Antibody Fv substitutions against head decoration protein D

The target was a Glycomyces protein annotated as bacteriophage lambda head decoration protein D, possibly a single domain of it. Its site combined a short acidic helix, strands bearing hydrophobic side chains, and loops near both ends of the chain.

Target: MKLKLDVSDVTFMVSLAPVAKEYDGKHQTDKDGSLKWTTELIALGSSEDEGASVIKVVTTGEKPNLPKGQPVSVVDLEAVPWVSKQGTLGTAYRAAAINLAKAGK

Starting Fv: VH: QVKLVESGGGVVQPGRSLRLSCEASGFTSRIKGMHWVRQAPGKGLEWVAVIWFNAGIIYYADSVKGRFTISRDNSKNTVFMQMDSLRAEDTAVYYCHRRRVLDGQWVDYWGQGTLVTVSS VL: DIQMTQSPSTLSASVGDRVTITCRASQFIENRLAWYQQKPGKAPKLLIYKASTLASGVPSRFSGSGSETHFTLTISSLQPDDVATYYCQELFSLSLTFGQGTKVEIK

A model of the two together, with the target as the first chain:
């Protein structure tokens, strides 16, 4: 089950540049064979009372070119809740794309 | 009820230091985030620094990076800005600023400002 | 860093006039823009956020529009209480850059 997230009030900045998502030393793919990449983002809400969050967001396909410290837009951000065999709760994040801001005209 | 108060401004010579304080009252939780904004006499607003203590994120404007340090008193709702190696161009009124969301609307809070004058 | 350019720098108008102030961003910032009013000797006050949403307690003669890189603040009928300097600010990056300001005066 995946949950689509409304991020219209969220500011994102690259905390760590994209790296290969690996398991047991192997670069993971989706079921179509597309490579998975993990980008660490800082997520900031509407107010300073909410503080800041750090999330790891998975994309598939080509490695994104996202330098540390850059503001980004996150397309179709989804949360995927999971439960381990031991009953531990967690959340995975994935997006269709993570884009640098474009020069304005 | 909700209030921000800056203090610690004064007149100093170039190369000296000052420490500004921003005391928050009427908020229900520890300060997680705060901004510092300055305004030189007769000039516009300039963002200086932001801190989100809960995530260890502190970001400074290039004009003050390496000279100013923002921190928090964990036992109080007070944010500090240590200003070292002060220059004439740092002369300004310094405000602390933050926002809350109340009933789905943004509400902003500013202190009254504290004047820092750097002159020989 | 994102640069924010306001125009005009100074604006003089009569009571009742429609006043428009513009703000241009050096890159796309979506709708992540705020407008502030500052009267002499006072701290700024939030007027508009998310480009077009009025902050609490702000008179309805104020409105905001725009997205991406071009934004406007409009005062539909200028009042004496509206004499102030107005600033835009981008809320898209951690630089949180202000425009240089627009001073509004009554003729």

Numbering is sequential along each chain shown; antibody residues are marked heavy or light, and all others belong to the target. Initially, the heavy chain faced E48, D49 and A52, while the light chain lay along V7 to M13, P71 and the C-terminal tail. Nothing was measured: all structures and outcomes were computed predictions.

Round 1. Light L94->M replaced a CDR-L3 leucine that rested on M13 and L44. All told, the variant was predicted to bind about as well as the starting design, and it was not kept. Methionine met the same residues, suggesting an even hydrophobic exchange in this setting.

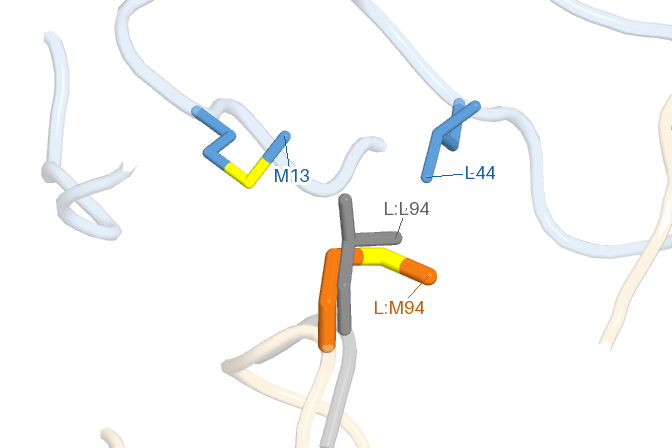
Light L94->M beside M13 and L44, with the old side chain gray, the new one orange and target residues blue. Only one of the repeated predictions is pictured each time, with dashes for its possible hydrogen bonds; only those that persist from model to model count as bonds in the text.

Round 2. Light E30->Y and light S93->T changed a glutamate that grazed S73 and a serine lying against P71. The mutant was classed as affinity-reducing in the prediction and dropped. It had no reliable placement on the target; added bulk at either position may have been responsible.

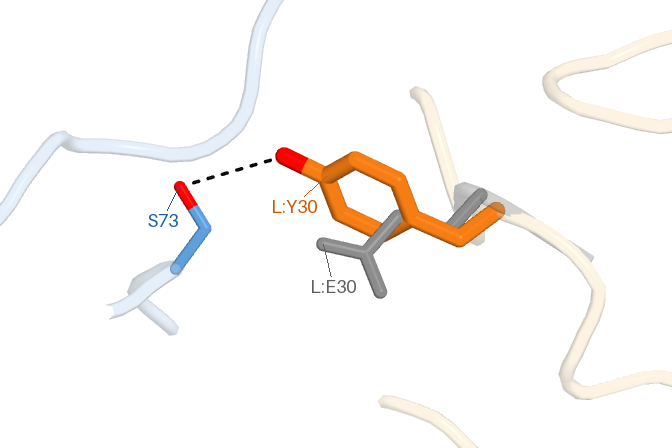
Light E30->Y with target S73.

Round 3. Heavy G33->P and heavy R98->M altered a glycine hydrogen-bonded backbone to backbone with E48 and an arginine that touched E48 and formed a salt bridge with D49. The pair was predicted to be unfavorable for binding and was discarded. No dependable pose emerged. Proline lacks a backbone NH and methionine lacks charge, so either could have disturbed recognition of the acidic helix.

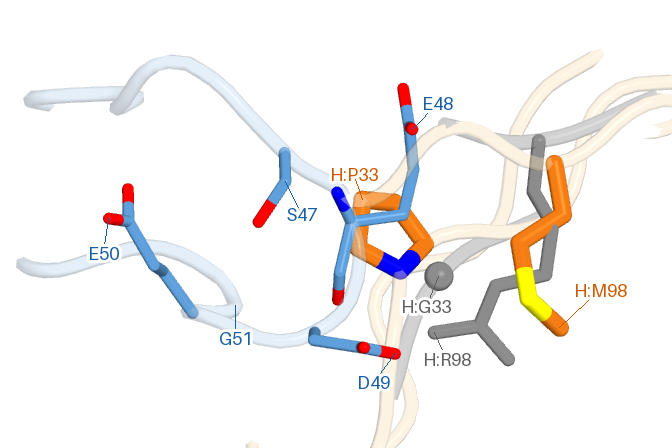
Heavy G33->P and R98->M, overlaid on the earlier pose beside target S47 to G51.

Round 4. Heavy A55->Y came with light R32->Q. The alanine touched A52, and the arginine hydrogen-bonded to T11 and the backbone of V7 and V10. Placed in the working design, the pair seemed highly unfavorable to predicted binding and was set aside. The complex could not be modelled with confidence, leaving the two effects unresolved.

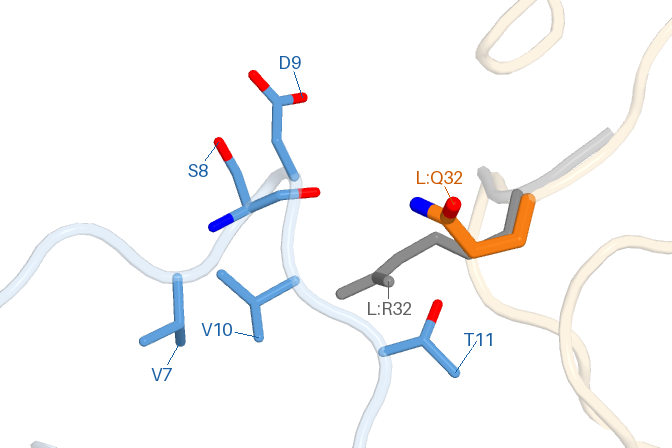
Light R32->Q, overlaid on the earlier pose beside target V7 to T11.

Round 5. Light R32->K changed the same arginine, alongside light L96->F at a position without consistent target contact. This binder was predicted to outbind the working design and replaced it. Lysine lay against T11 without the arginine's hydrogen bonds, light F96 found no steady partner, and light F28 lost its packing against A103 and G104. These contacts did not explain the gain.

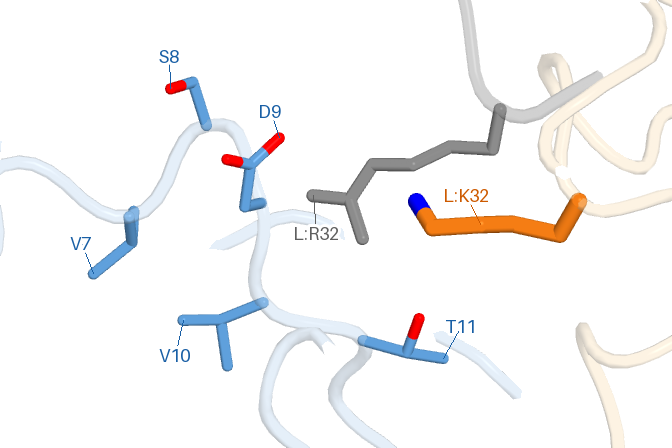
Light R32->K with target V7 to T11.

Round 6. Light Q27->S shortened a CDR-L1 residue that brushed A103 and G104. Against the working design, predicted binding was about equivalent, so glutamine stayed. Serine skimmed K102 to G104, and light K32 gained contact with V10. The position was probably too peripheral for this change to matter.

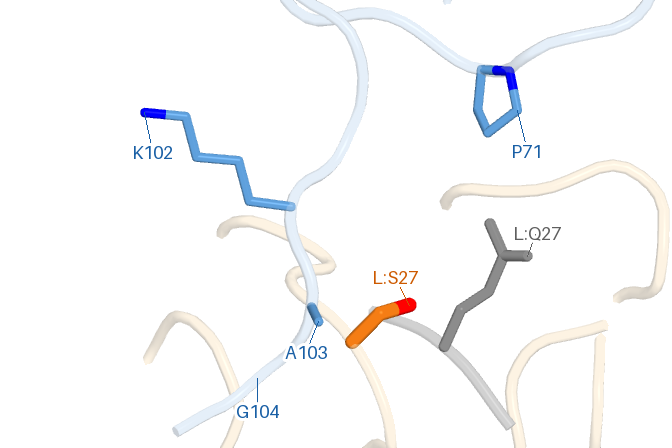
Light Q27->S with target P71 and K102 to G104.

Round 7. Heavy A55->Y, now alone, enlarged the CDR-H2 residue touching A52. All told, the variant was predicted to bind more strongly, and it was carried forward. Tyrosine covered both G51 and A52, plausibly because such small residues leave room for a ring. Heavy K32 and G33 gained backbone hydrogen bonds to E48, while heavy H35 lost its bond to E48 and heavy N54 released G51 and A52. This pointed to light R32->Q as the likelier problem in round 4, although the backgrounds differed.

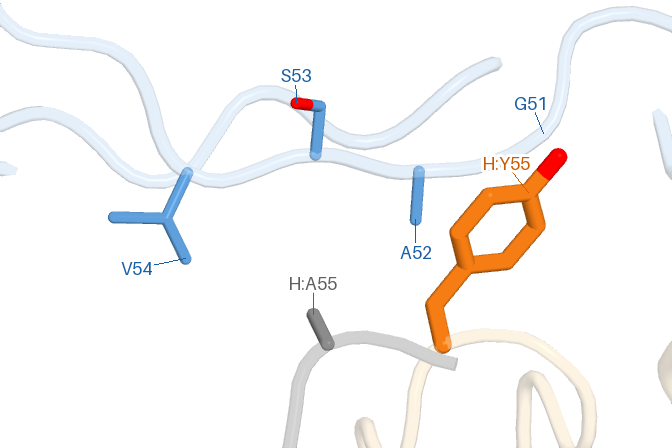
Heavy A55->Y with target G51 to V54.

Round 8. Heavy R30->Y and light N31->D changed residues in marginal contact with E48 and S8, respectively. The prediction classed this mutant as strongly affinity-reducing, and it was rejected. Neither new residue held a contact, the pose shifted, and E48 traded its new bonds with heavy K32 and G33 for heavy H35. Both substitutions made the binder more negative, which may have suited this acidic site poorly.

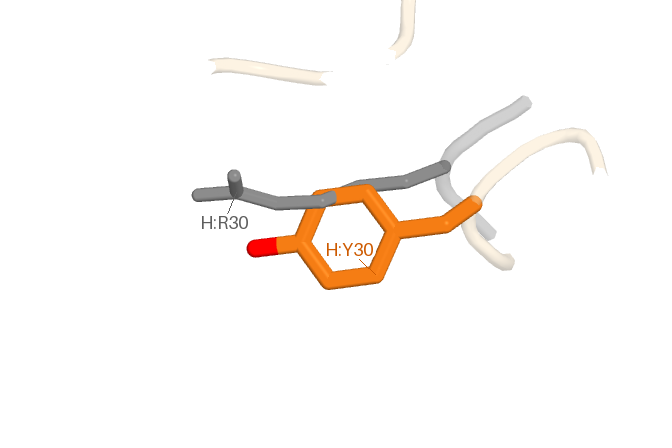
Heavy R30->Y, with the old binder overlaid on the new pose and no target residue near enough to draw.

Round 9. Heavy R98->F replaced an arginine by then salt-bridged to E48, and light L94->I replaced the leucine on M13 and L44. Together they were unfavorable for computed binding and were not retained. Phenylalanine touched E48 but could not pair with its charge, isoleucine lost L44, and E48 again turned to heavy H35. Losing either the charge pair or the hydrophobic contact could account for the decline.

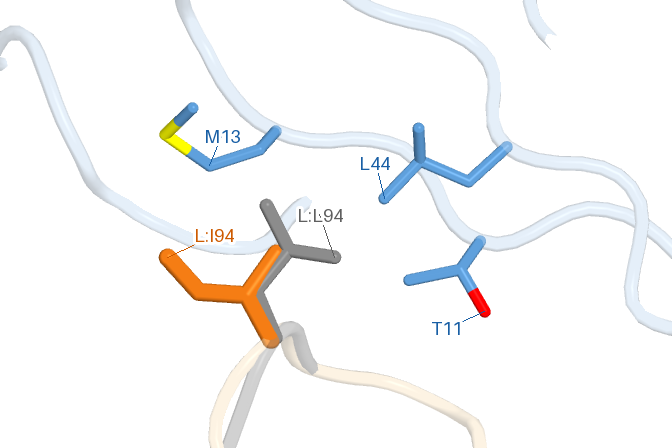
Light L94->I with target T11, M13 and L44.

Round 10. Heavy Y59->L and heavy V101->Q changed a tyrosine lying on M13 and I42 and a valine whose backbone hydrogen-bonded to D49. In the working design, the pair seemed inconsequential for predicted binding and was left out. Leucine merely grazed L44, whereas glutamine kept the backbone bond and added hydrogen bonds to S47 and E50. The polar gains may have offset the lost packing.

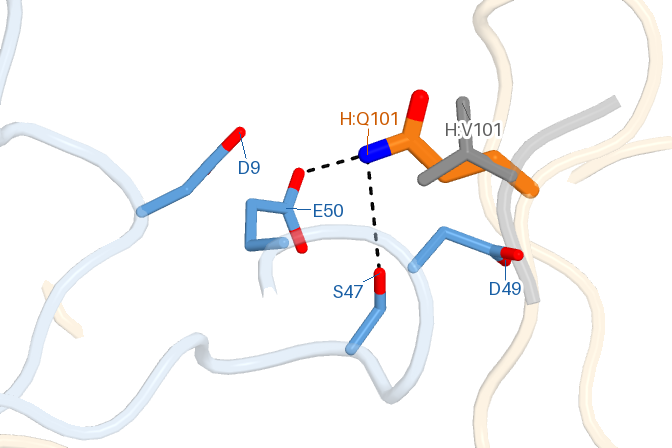
Heavy V101->Q with target D9, S47, D49 and E50.

Round 11. Light L94->M was tried again, with the leucine still on M13 and L44. This binder outperformed the working design in predicted binding and succeeded it. Methionine now reached T11 and I42 as well, its flexible chain apparently fitting across the strands. Since the same substitution was neutral in round 1, its benefit presumably depended on one or more of the changes adopted in between.

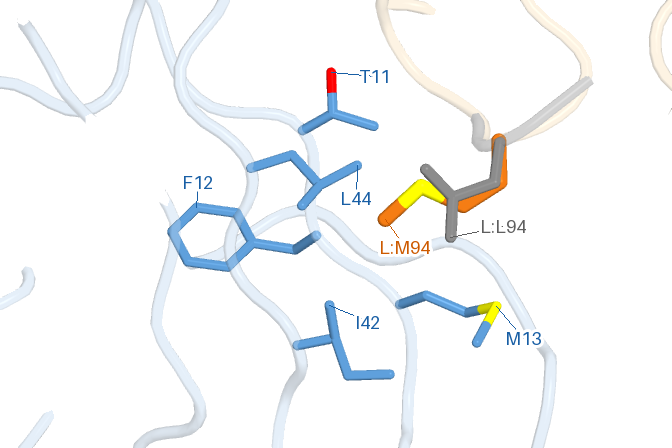
Light L94->M with target T11 to M13, I42 and L44.

Round 12. Light K32->H replaced a lysine that now touched S8 and hydrogen-bonded to the backbone of V7 and V10. Against the working design, predicted binding was far weaker, so lysine remained. No trustworthy pose was obtained. Histidine, shorter and mostly uncharged, probably could not engage those carbonyls as lysine and arginine had.

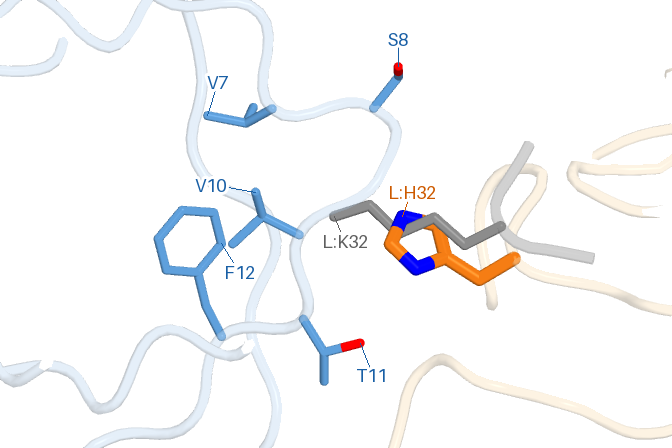
Light K32->H with target V7, S8 and V10 to F12.

Round 13. Light S93->F put an aromatic ring in place of the serine against P71. It was predicted to be highly unfavorable for binding and was abandoned. The binder's placement became uncertain. Crowding was a plausible cause, consistent with the threonine variant in round 2, though that carried another substitution.

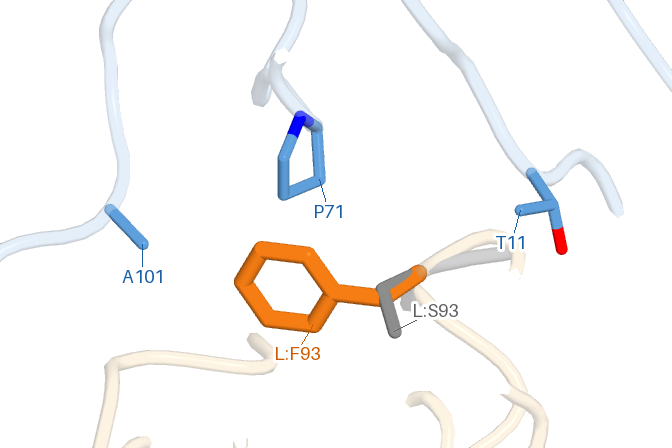
Light S93->F, overlaid on the earlier pose beside target T11, P71 and A101.

Round 14. Light F28->S changed a CDR-L1 residue whose backbone paired with that of K102. In the working design it appeared very unfavorable to modelled binding, and phenylalanine was retained. The backbone bond survived, so local contacts did not explain the drop. The ring may have supported the loop's shape; across the interface, E48 once more switched to heavy H35.

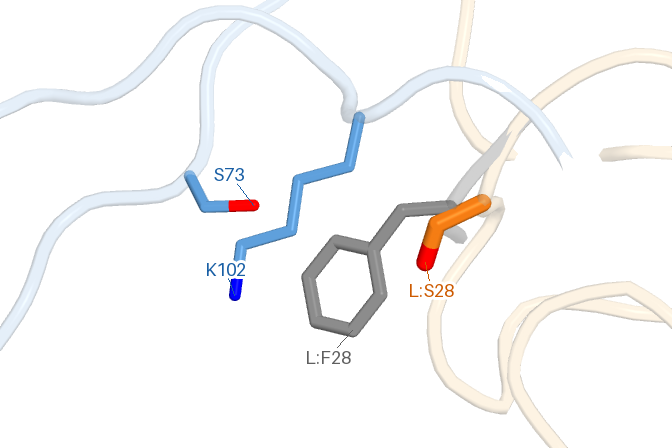
Light F28->S with target S73 and K102.

Round 15. Heavy W52->R came with light N31->G. The tryptophan lay against L44, S47, E48, G51 and A52, while the asparagine scarcely reached S8. All told, the variant was predicted to bind more strongly, and both substitutions were kept. Arginine still touched L44 and A52 and added hydrogen bonds to the backbone of G45, S47 and G51; glycine made no lasting contact. Nearby, heavy N54 regained A52 and heavy Y55 exchanged G51 for S53, although hydrogen bonds from heavy G33 to E48 and heavy R99 to S46 were lost. Arginine's ability to satisfy carbonyls offered a likely explanation, but neither substitution was tested alone.

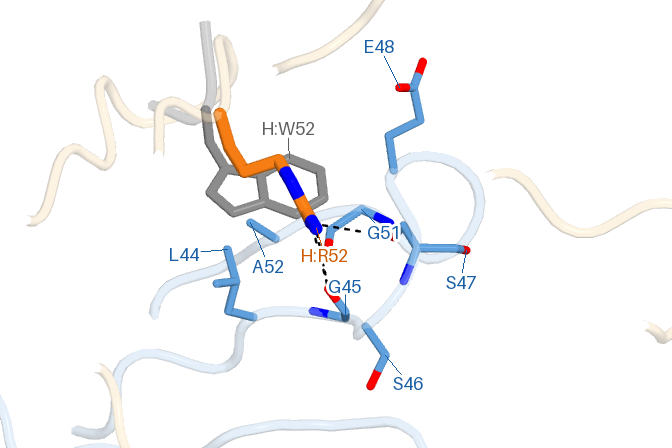
Heavy W52->R with target L44 to E48, G51 and A52.

The best design overall carried heavy W52->R and A55->Y with light N31->G, R32->K, L94->M and L96->F. It was predicted to bind far better than the start, through a confidently modelled interface.

Final Fv: VH: QVKLVESGGGVVQPGRSLRLSCEASGFTSRIKGMHWVRQAPGKGLEWVAVIRFNYGIIYYADSVKGRFTISRDNSKNTVFMQMDSLRAEDTAVYYCHRRRVLDGQWVDYWGQGTLVTVSS VL: DIQMTQSPSTLSASVGDRVTITCRASQFIEGKLAWYQQKPGKAPKLLIYKASTLASGVPSRFSGSGSETHFTLTISSLQPDDVATYYCQELFSMSFTFGQGTKVEIK

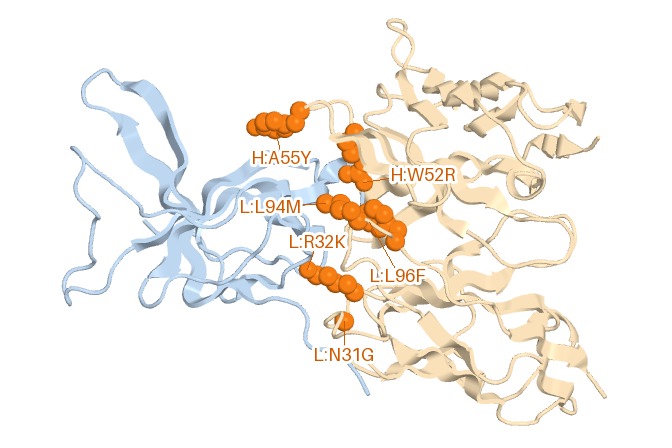
The final complex, with the target pale blue, the binder pale orange and side chains that differ from the start as orange spheres.

Around the acidic helix, the predictions favored positive side chains: heavy R98 paired with E48, heavy R100 with D49, and heavy R52 bonded to the neighbouring backbone. On the strands they favored aromatic or flexible hydrophobic cover, with heavy Y55 over A52 to V54 and light M94 across T11, M13, I42 and L44, flanked by heavy Y59 and light F96. Elsewhere, the preferred designs had a long cationic residue at light 32 for the V7 and V10 backbone, a small residue at light 93 beside P71, and phenylalanine at light 28. The predictions argued against histidine at light 32, a ring at light 93 and serine at light 28. Less certainly, because the evidence came from paired substitutions, they also disfavored removing the charge at heavy 98 or making the rim of the binding surface more negative.